The starting design is a 65-residue minibinder that lays its third strand alongside a short strand of its target, a DUF2513 domain-containing protein from Hyphomicrobiales. Every structure and outcome here comes from computation, and none has been confirmed at the bench.

Target: MDLIRELMLKLEAIPLRAGGIFHLEPEDSEISVPGYDADAIAYHLSLINDAGLIDDGGIRPMVGIGFRGFTWEGHDFIDSVRDPEIWKRTSVAVKEVGGFTLDLVKSLAKGFIKKQIEQHTGVQLDL

Starting design: SLEEEYSERVRIIVVGDVVRVLDLESGRRWIYPNEALAEIVRARGLDGKTMTWAEFMELYEEAQQ

The two are predicted to dock like this:
């Protein structure tokens, strides 16, 4: 679960070029995460792509994936989990539920964001 | 910055209707599945050549016309 967040943060840092598709390979240092090998990176990149979080530009390279940006769903996901405090609370809640999907993770993170805003402003949100 | 990124040098290779770009500073790889761009690169004998990102983006912008 932490690997998906880390990979999406690393993808967000890639300076995209107009009209171009960035070709990611699992061995690339830009997406290296301590404690995870290239096979784990490749698998989780495929999960991110299959979940519809990134635009792969329609290319199907033999190794790796294309990356042309986040989809609307991808932007929504990373914005939900970006804050380390929100992520910490979300991770605890995911463990307590005993299972996780990307949709569940996003829903929990949005719930914690809503609560934080309400505590700060006194305004009740319907998210 | 954008200026710094556009001064970096790239090597370009044409494969069919696709232009592949290797950023020589970062090692980053880019794919341009763009027939018009591939034609411009071939027609001008630029396949396999090195240029700046700025020079490459001029070719890309030309291909969009």

The binder's R29 and I31 pair backbone to backbone with the target's H23 and I21. Nearby, the binder's R28 forms a salt bridge with target E30, while its W30 and Y32 lie against the target loop running from P15 to G20. From the binder's third helix, W53 and Y60 reach that same loop. Each step is compared with the working design, the best one so far.

## Step 1: Y60I

Q: Does Y60I make this a better binder?

A: No, it is predicted to be worse. The tyrosine rests on target A18 and G19, whereas isoleucine makes no lasting contact. Binder M57 picks up target R17, but that apparently cannot replace a ring lying against the loop.

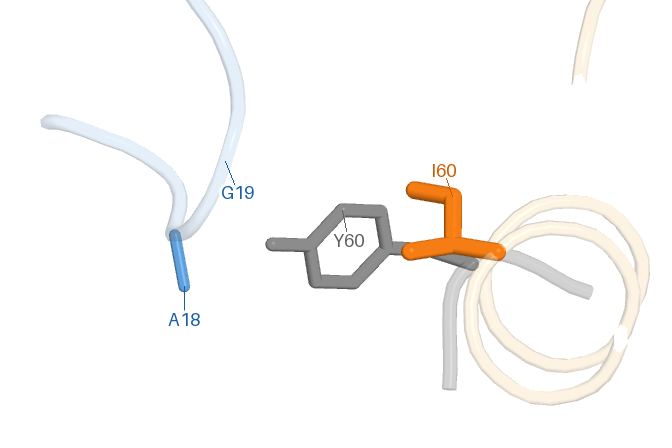
Y60I beside target A18 and G19, with the old side chain in gray, the new one in orange and target residues in blue. Dashes in these pictures mark polar contacts in a single prediction; the description keeps to bonds found in a majority of the models.

## Step 2: I31K

Q: Does I31K gain or lose affinity?

A: It loses predicted affinity. Lysine keeps the strand's backbone bond to target I21 but gives up isoleucine's packing on target H23 and I59. Binder R29 also drops a hydrogen bond to H23. The spot seems to suit a compact, greasy side chain.

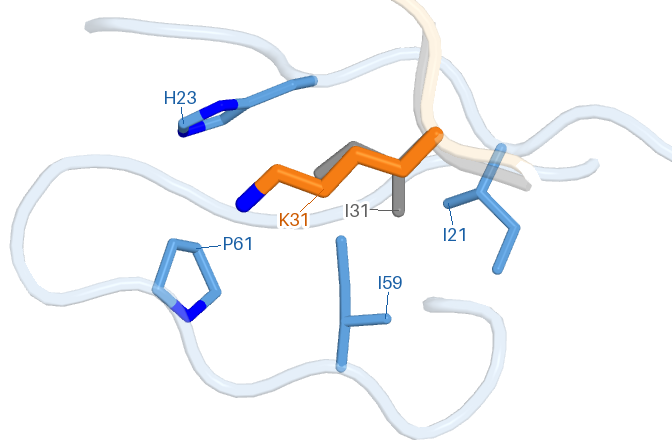
I31K with target I21, H23, I59 and P61.

## Step 3: Y32A

Q: If only improvements make the cut, does Y32A qualify?

A: It doesn't; modelled binding falls sharply. Tyrosine hydrogen bonds to the backbone of target A18 and covers G19 and G20. With alanine, the binder has no reliable predicted placement, suggesting that this residue anchors the complex.

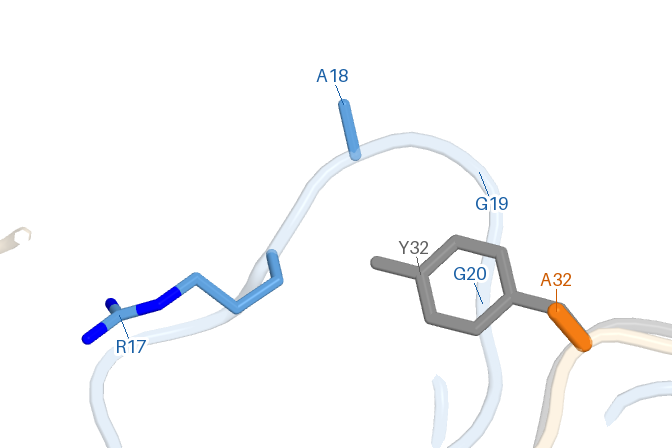
Y32A with target R17, A18, G19 and G20.

## Step 4: R29V

Q: Would R29V set the binder back?

A: No, the prediction stands about still. Valine keeps the backbone pairing with target H23 but loses arginine's extra bond to it and the salt bridges to target E25 and D28. Binder R28 gains contacts with target D28 and S29, perhaps compensating. R29 stays for now.

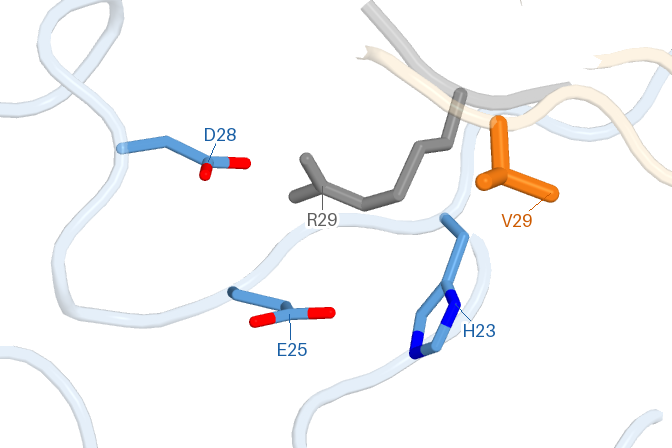
R29V with target H23, E25 and D28.

## Step 5: D23Q

Q: Is D23Q likely to reinforce the interaction?

A: No, predicted binding is left much as it is. Neither side chain at this position on the binder's second strand holds a contact with the target, so removing the charge seems to matter little. The aspartate stays.

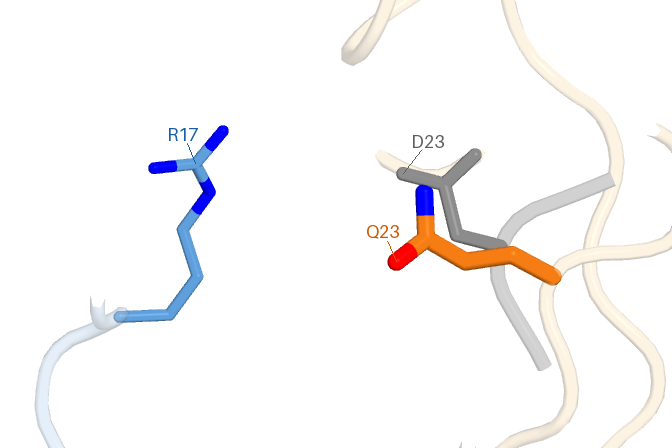
Binder swap D23Q near target R17.

## Step 6: Y32L

Q: Does Y32L improve the binder?

A: No, it is computed to be far worse, with no dependable docking arrangement. Leucine offers more bulk than alanine, but it lacks tyrosine's flat ring and hydroxyl. Greasiness alone appears insufficient against target A18, G19 and G20.

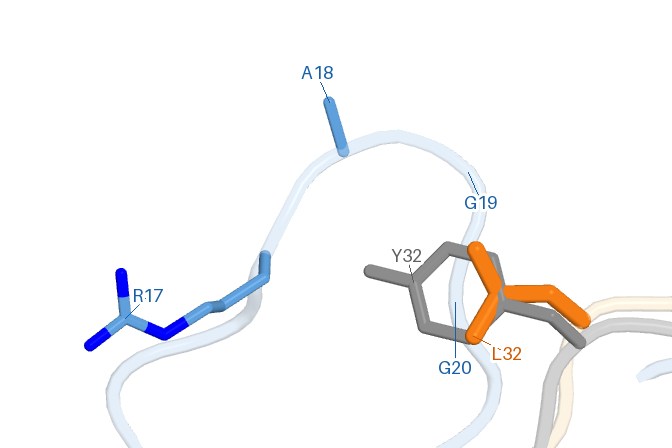
Y32L with target R17, A18, G19 and G20.

## Step 7: R29W

Q: Which way does affinity move with R29W?

A: Predicted affinity rises, and R29W joins the working design. Like valine, tryptophan trades arginine's contacts with target E25, D28 and H23 for just the backbone pairing with H23. Binder R28 gains a salt bridge to target D28 and binder M57 meets target A18, while binder I31 loses its packing on H23. Valine also allowed that salt bridge, so the contacts don't fully explain tryptophan's advantage.

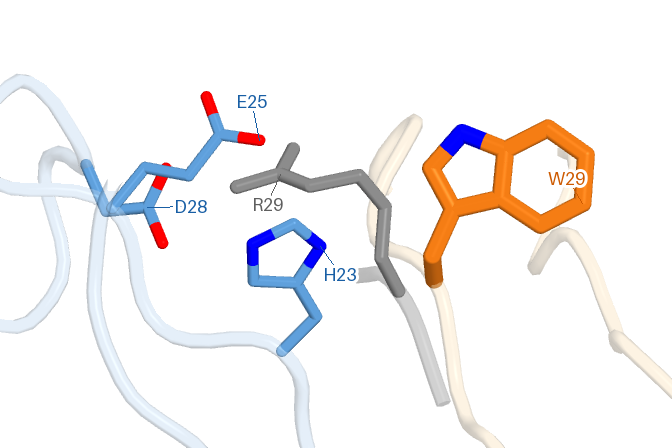
R29W with target H23, E25 and D28.

## Step 8: W53F

Q: On a budget that covers only better binders, does W53F earn a place?

A: It doesn't; predicted binding goes down. Phenylalanine still packs on target R17, and binder D23 gains a salt bridge to it. However, the binder's Y32, M57 and Y60 all lose contacts with target A18. The larger tryptophan may help seat the whole loop.

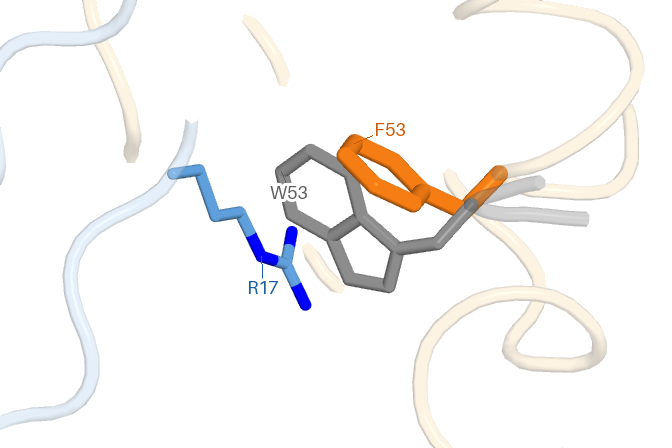
W53F with target R17.

## Step 9: R20V

Q: Is R20V a move backward?

A: Yes, modelled binding worsens greatly. Neither arginine nor valine at this spot on the binder's second strand has a stable target contact, so the interface offers no explanation. The arginine might support the binder's own fold.

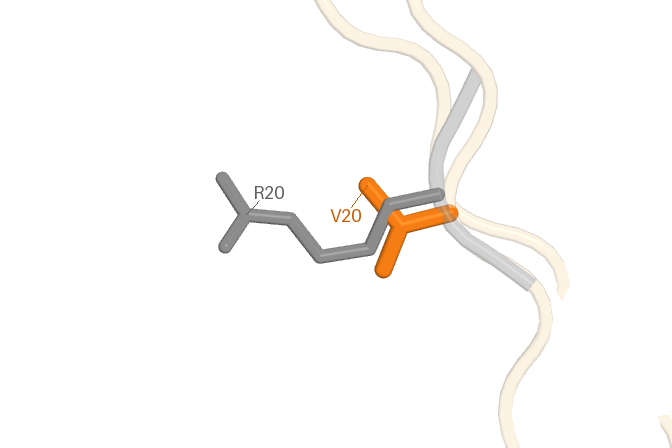
Binder swap R20V, with no target residue close enough to draw.

## Step 10: Y60L

Q: Should we expect Y60L to strengthen the interaction?

A: No, it is expected to weaken it. Leucine only grazes target A18, where tyrosine covers both A18 and G19, and binder M57 shifts from target A18 to R17. As with isoleucine, a branched side chain seems a poor stand-in for the ring.

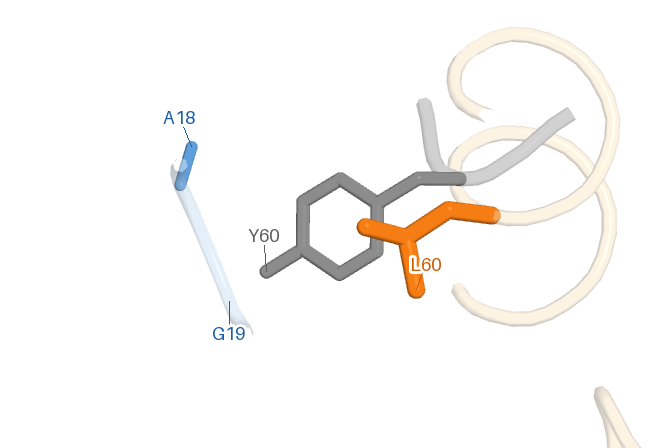
Y60L with target A18 and G19.

## Step 11: R28Q

Q: Does R28Q make for a better binder?

A: No, a worse one in the prediction. Arginine forms salt bridges with target D28 and E30 and a hydrogen bond with target S29. Glutamine still packs on target F22 and hydrogen bonds to E30, but this acidic patch probably wants a positive charge.

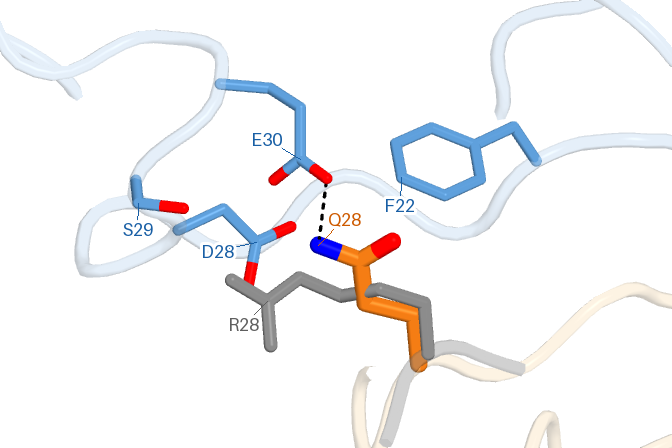
R28Q with target F22, D28, S29 and E30.

## Step 12: W30M

Q: Is affinity gained or lost with W30M?

A: Computed affinity is lost. Methionine keeps tryptophan's contacts with target R17, G20, I21 and F22, missing only L16. A thin, flexible chain may fill this space less well than a rigid ring.

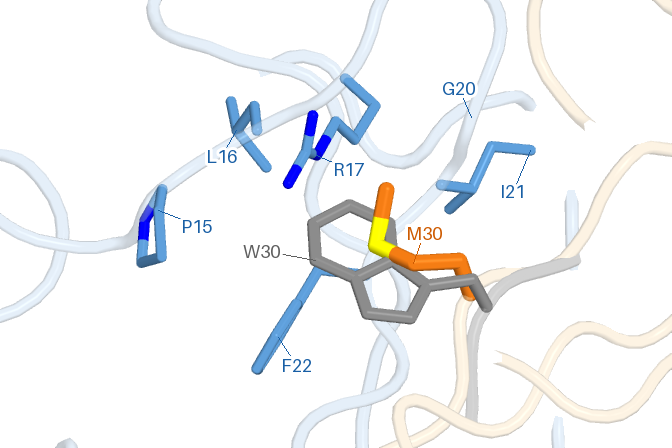
W30M with target P15, L16, R17, G20, I21 and F22.

## Step 13: Y32R

Q: Does Y32R qualify as an improvement?

A: It doesn't; predicted binding drops steeply, and the complex again has no trustworthy pose. Arginine is long and can donate hydrogen bonds, yet it fails to replace tyrosine against target A18 to G20. Small, greasy and charged replacements all point to a need for the ring, its hydroxyl or both.

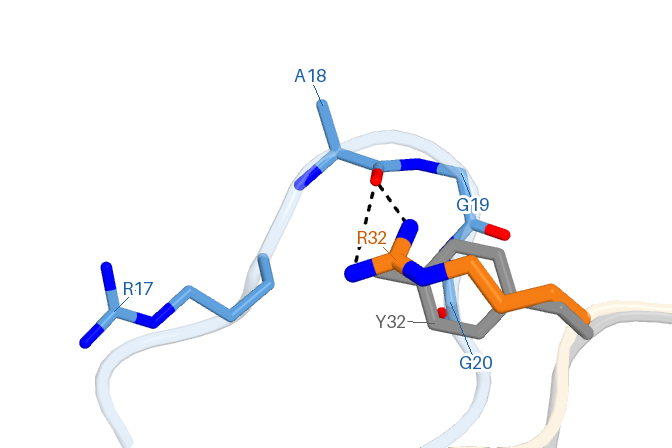
Y32R with target R17, A18, G19 and G20.

## Step 14: Y60M

Q: Would Y60M be a setback?

A: Yes, binding is predicted to worsen. Methionine merely brushes target G19, and both it and binder M57 are out of touch with target A18. Flexibility does not seem to make up for tyrosine's broad face.

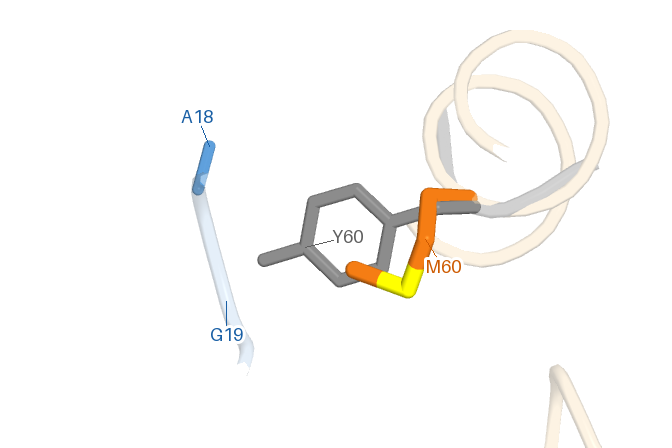
Y60M with target A18 and G19.

## Step 15: W30Y

Q: Is the interaction likely to be reinforced by W30Y?

A: Yes, it is modelled as stronger, and the working design now carries W30Y alongside R29W. Tyrosine keeps the packing on target R17 and F22 and adds a hydrogen bond to the backbone of target P15. It gives up target L16, G20 and I21, and binder M57 leaves target A18. A ring with a well-placed hydrogen bond appears to outweigh broader contact, and losing L16 is unlikely to explain methionine's result by itself.

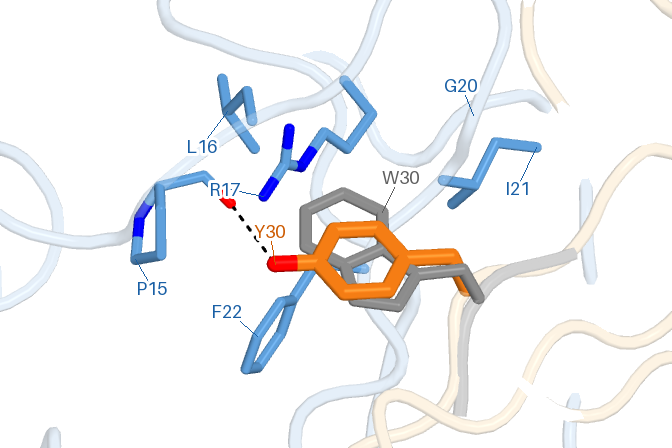
W30Y with target P15, L16, R17, G20, I21 and F22.

## Step 16: Y60H

Q: Is the binder any better with Y60H?

A: No, it is predicted to be about the same, so tyrosine stays. Histidine touches target A18 and G19 only lightly, yet avoids the penalty seen with isoleucine, leucine and methionine. Its flat ring may be the reason, though those swaps were made on earlier working designs.

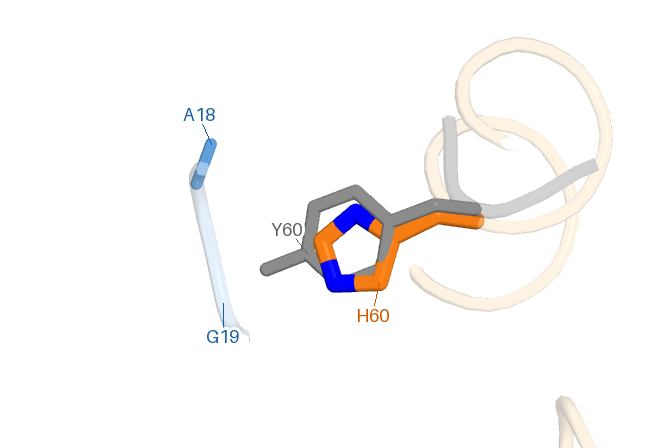
Y60H with target A18 and G19.

## Step 17: R28M

Q: Does R28M raise or lower affinity?

A: It lowers predicted affinity a great deal. Methionine packs on target P15, F22 and E30 but loses both salt bridges and the hydrogen bond to target S29. Glutamine's milder loss suggests that polarity helps here, and positive charge helps more.

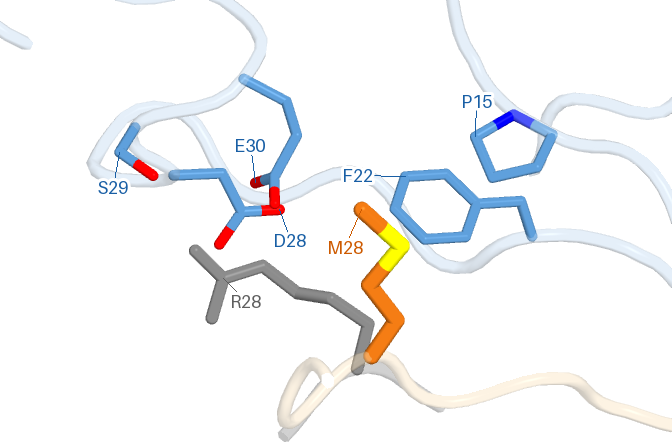
R28M with target P15, F22, D28, S29 and E30.

## What this target wants

The best design carries R29W and W30Y. It is predicted to bind far better than the start, with a confidently modelled interface.

Final design: SLEEEYSERVRIIVVGDVVRVLDLESGRWYIYPNEALAEIVRARGLDGKTMTWAEFMELYEEAQQ

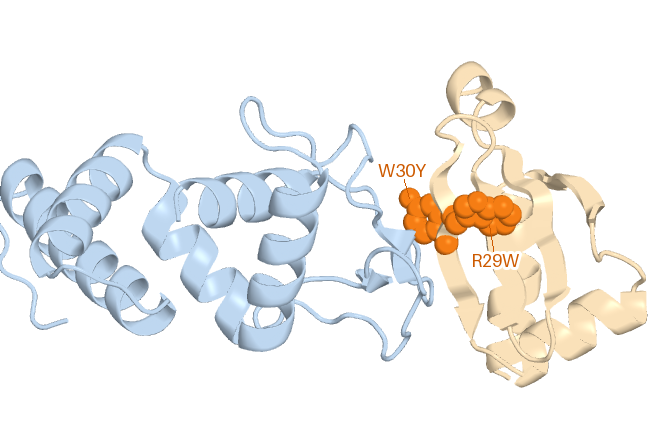
The final complex, with the target in pale blue, the binder in pale orange and the changed side chains as orange spheres.

The predictions favor a binder strand that pairs with target I21 and H23. Along that strand, they favor arginine at 28 for the target's acidic D28 and E30, tryptophan at 29, and isoleucine at 31 against target I59. Tyrosines at binder positions 30 and 32 combine ring packing with hydrogen bonds to the target loop's backbone, and position 32 tolerates none of the replacements tried.

On the binder's helix, the predictions favor tryptophan at 53 against target R17 and a ring, tyrosine or histidine, at 60 beside target A18 and G19. They argue against aliphatic replacements for the rings at 30, 32 and 60, a smaller ring at 53, a neutral residue at 28 and lysine at 31. They also favor keeping binder R20, even though it holds no contact with the target.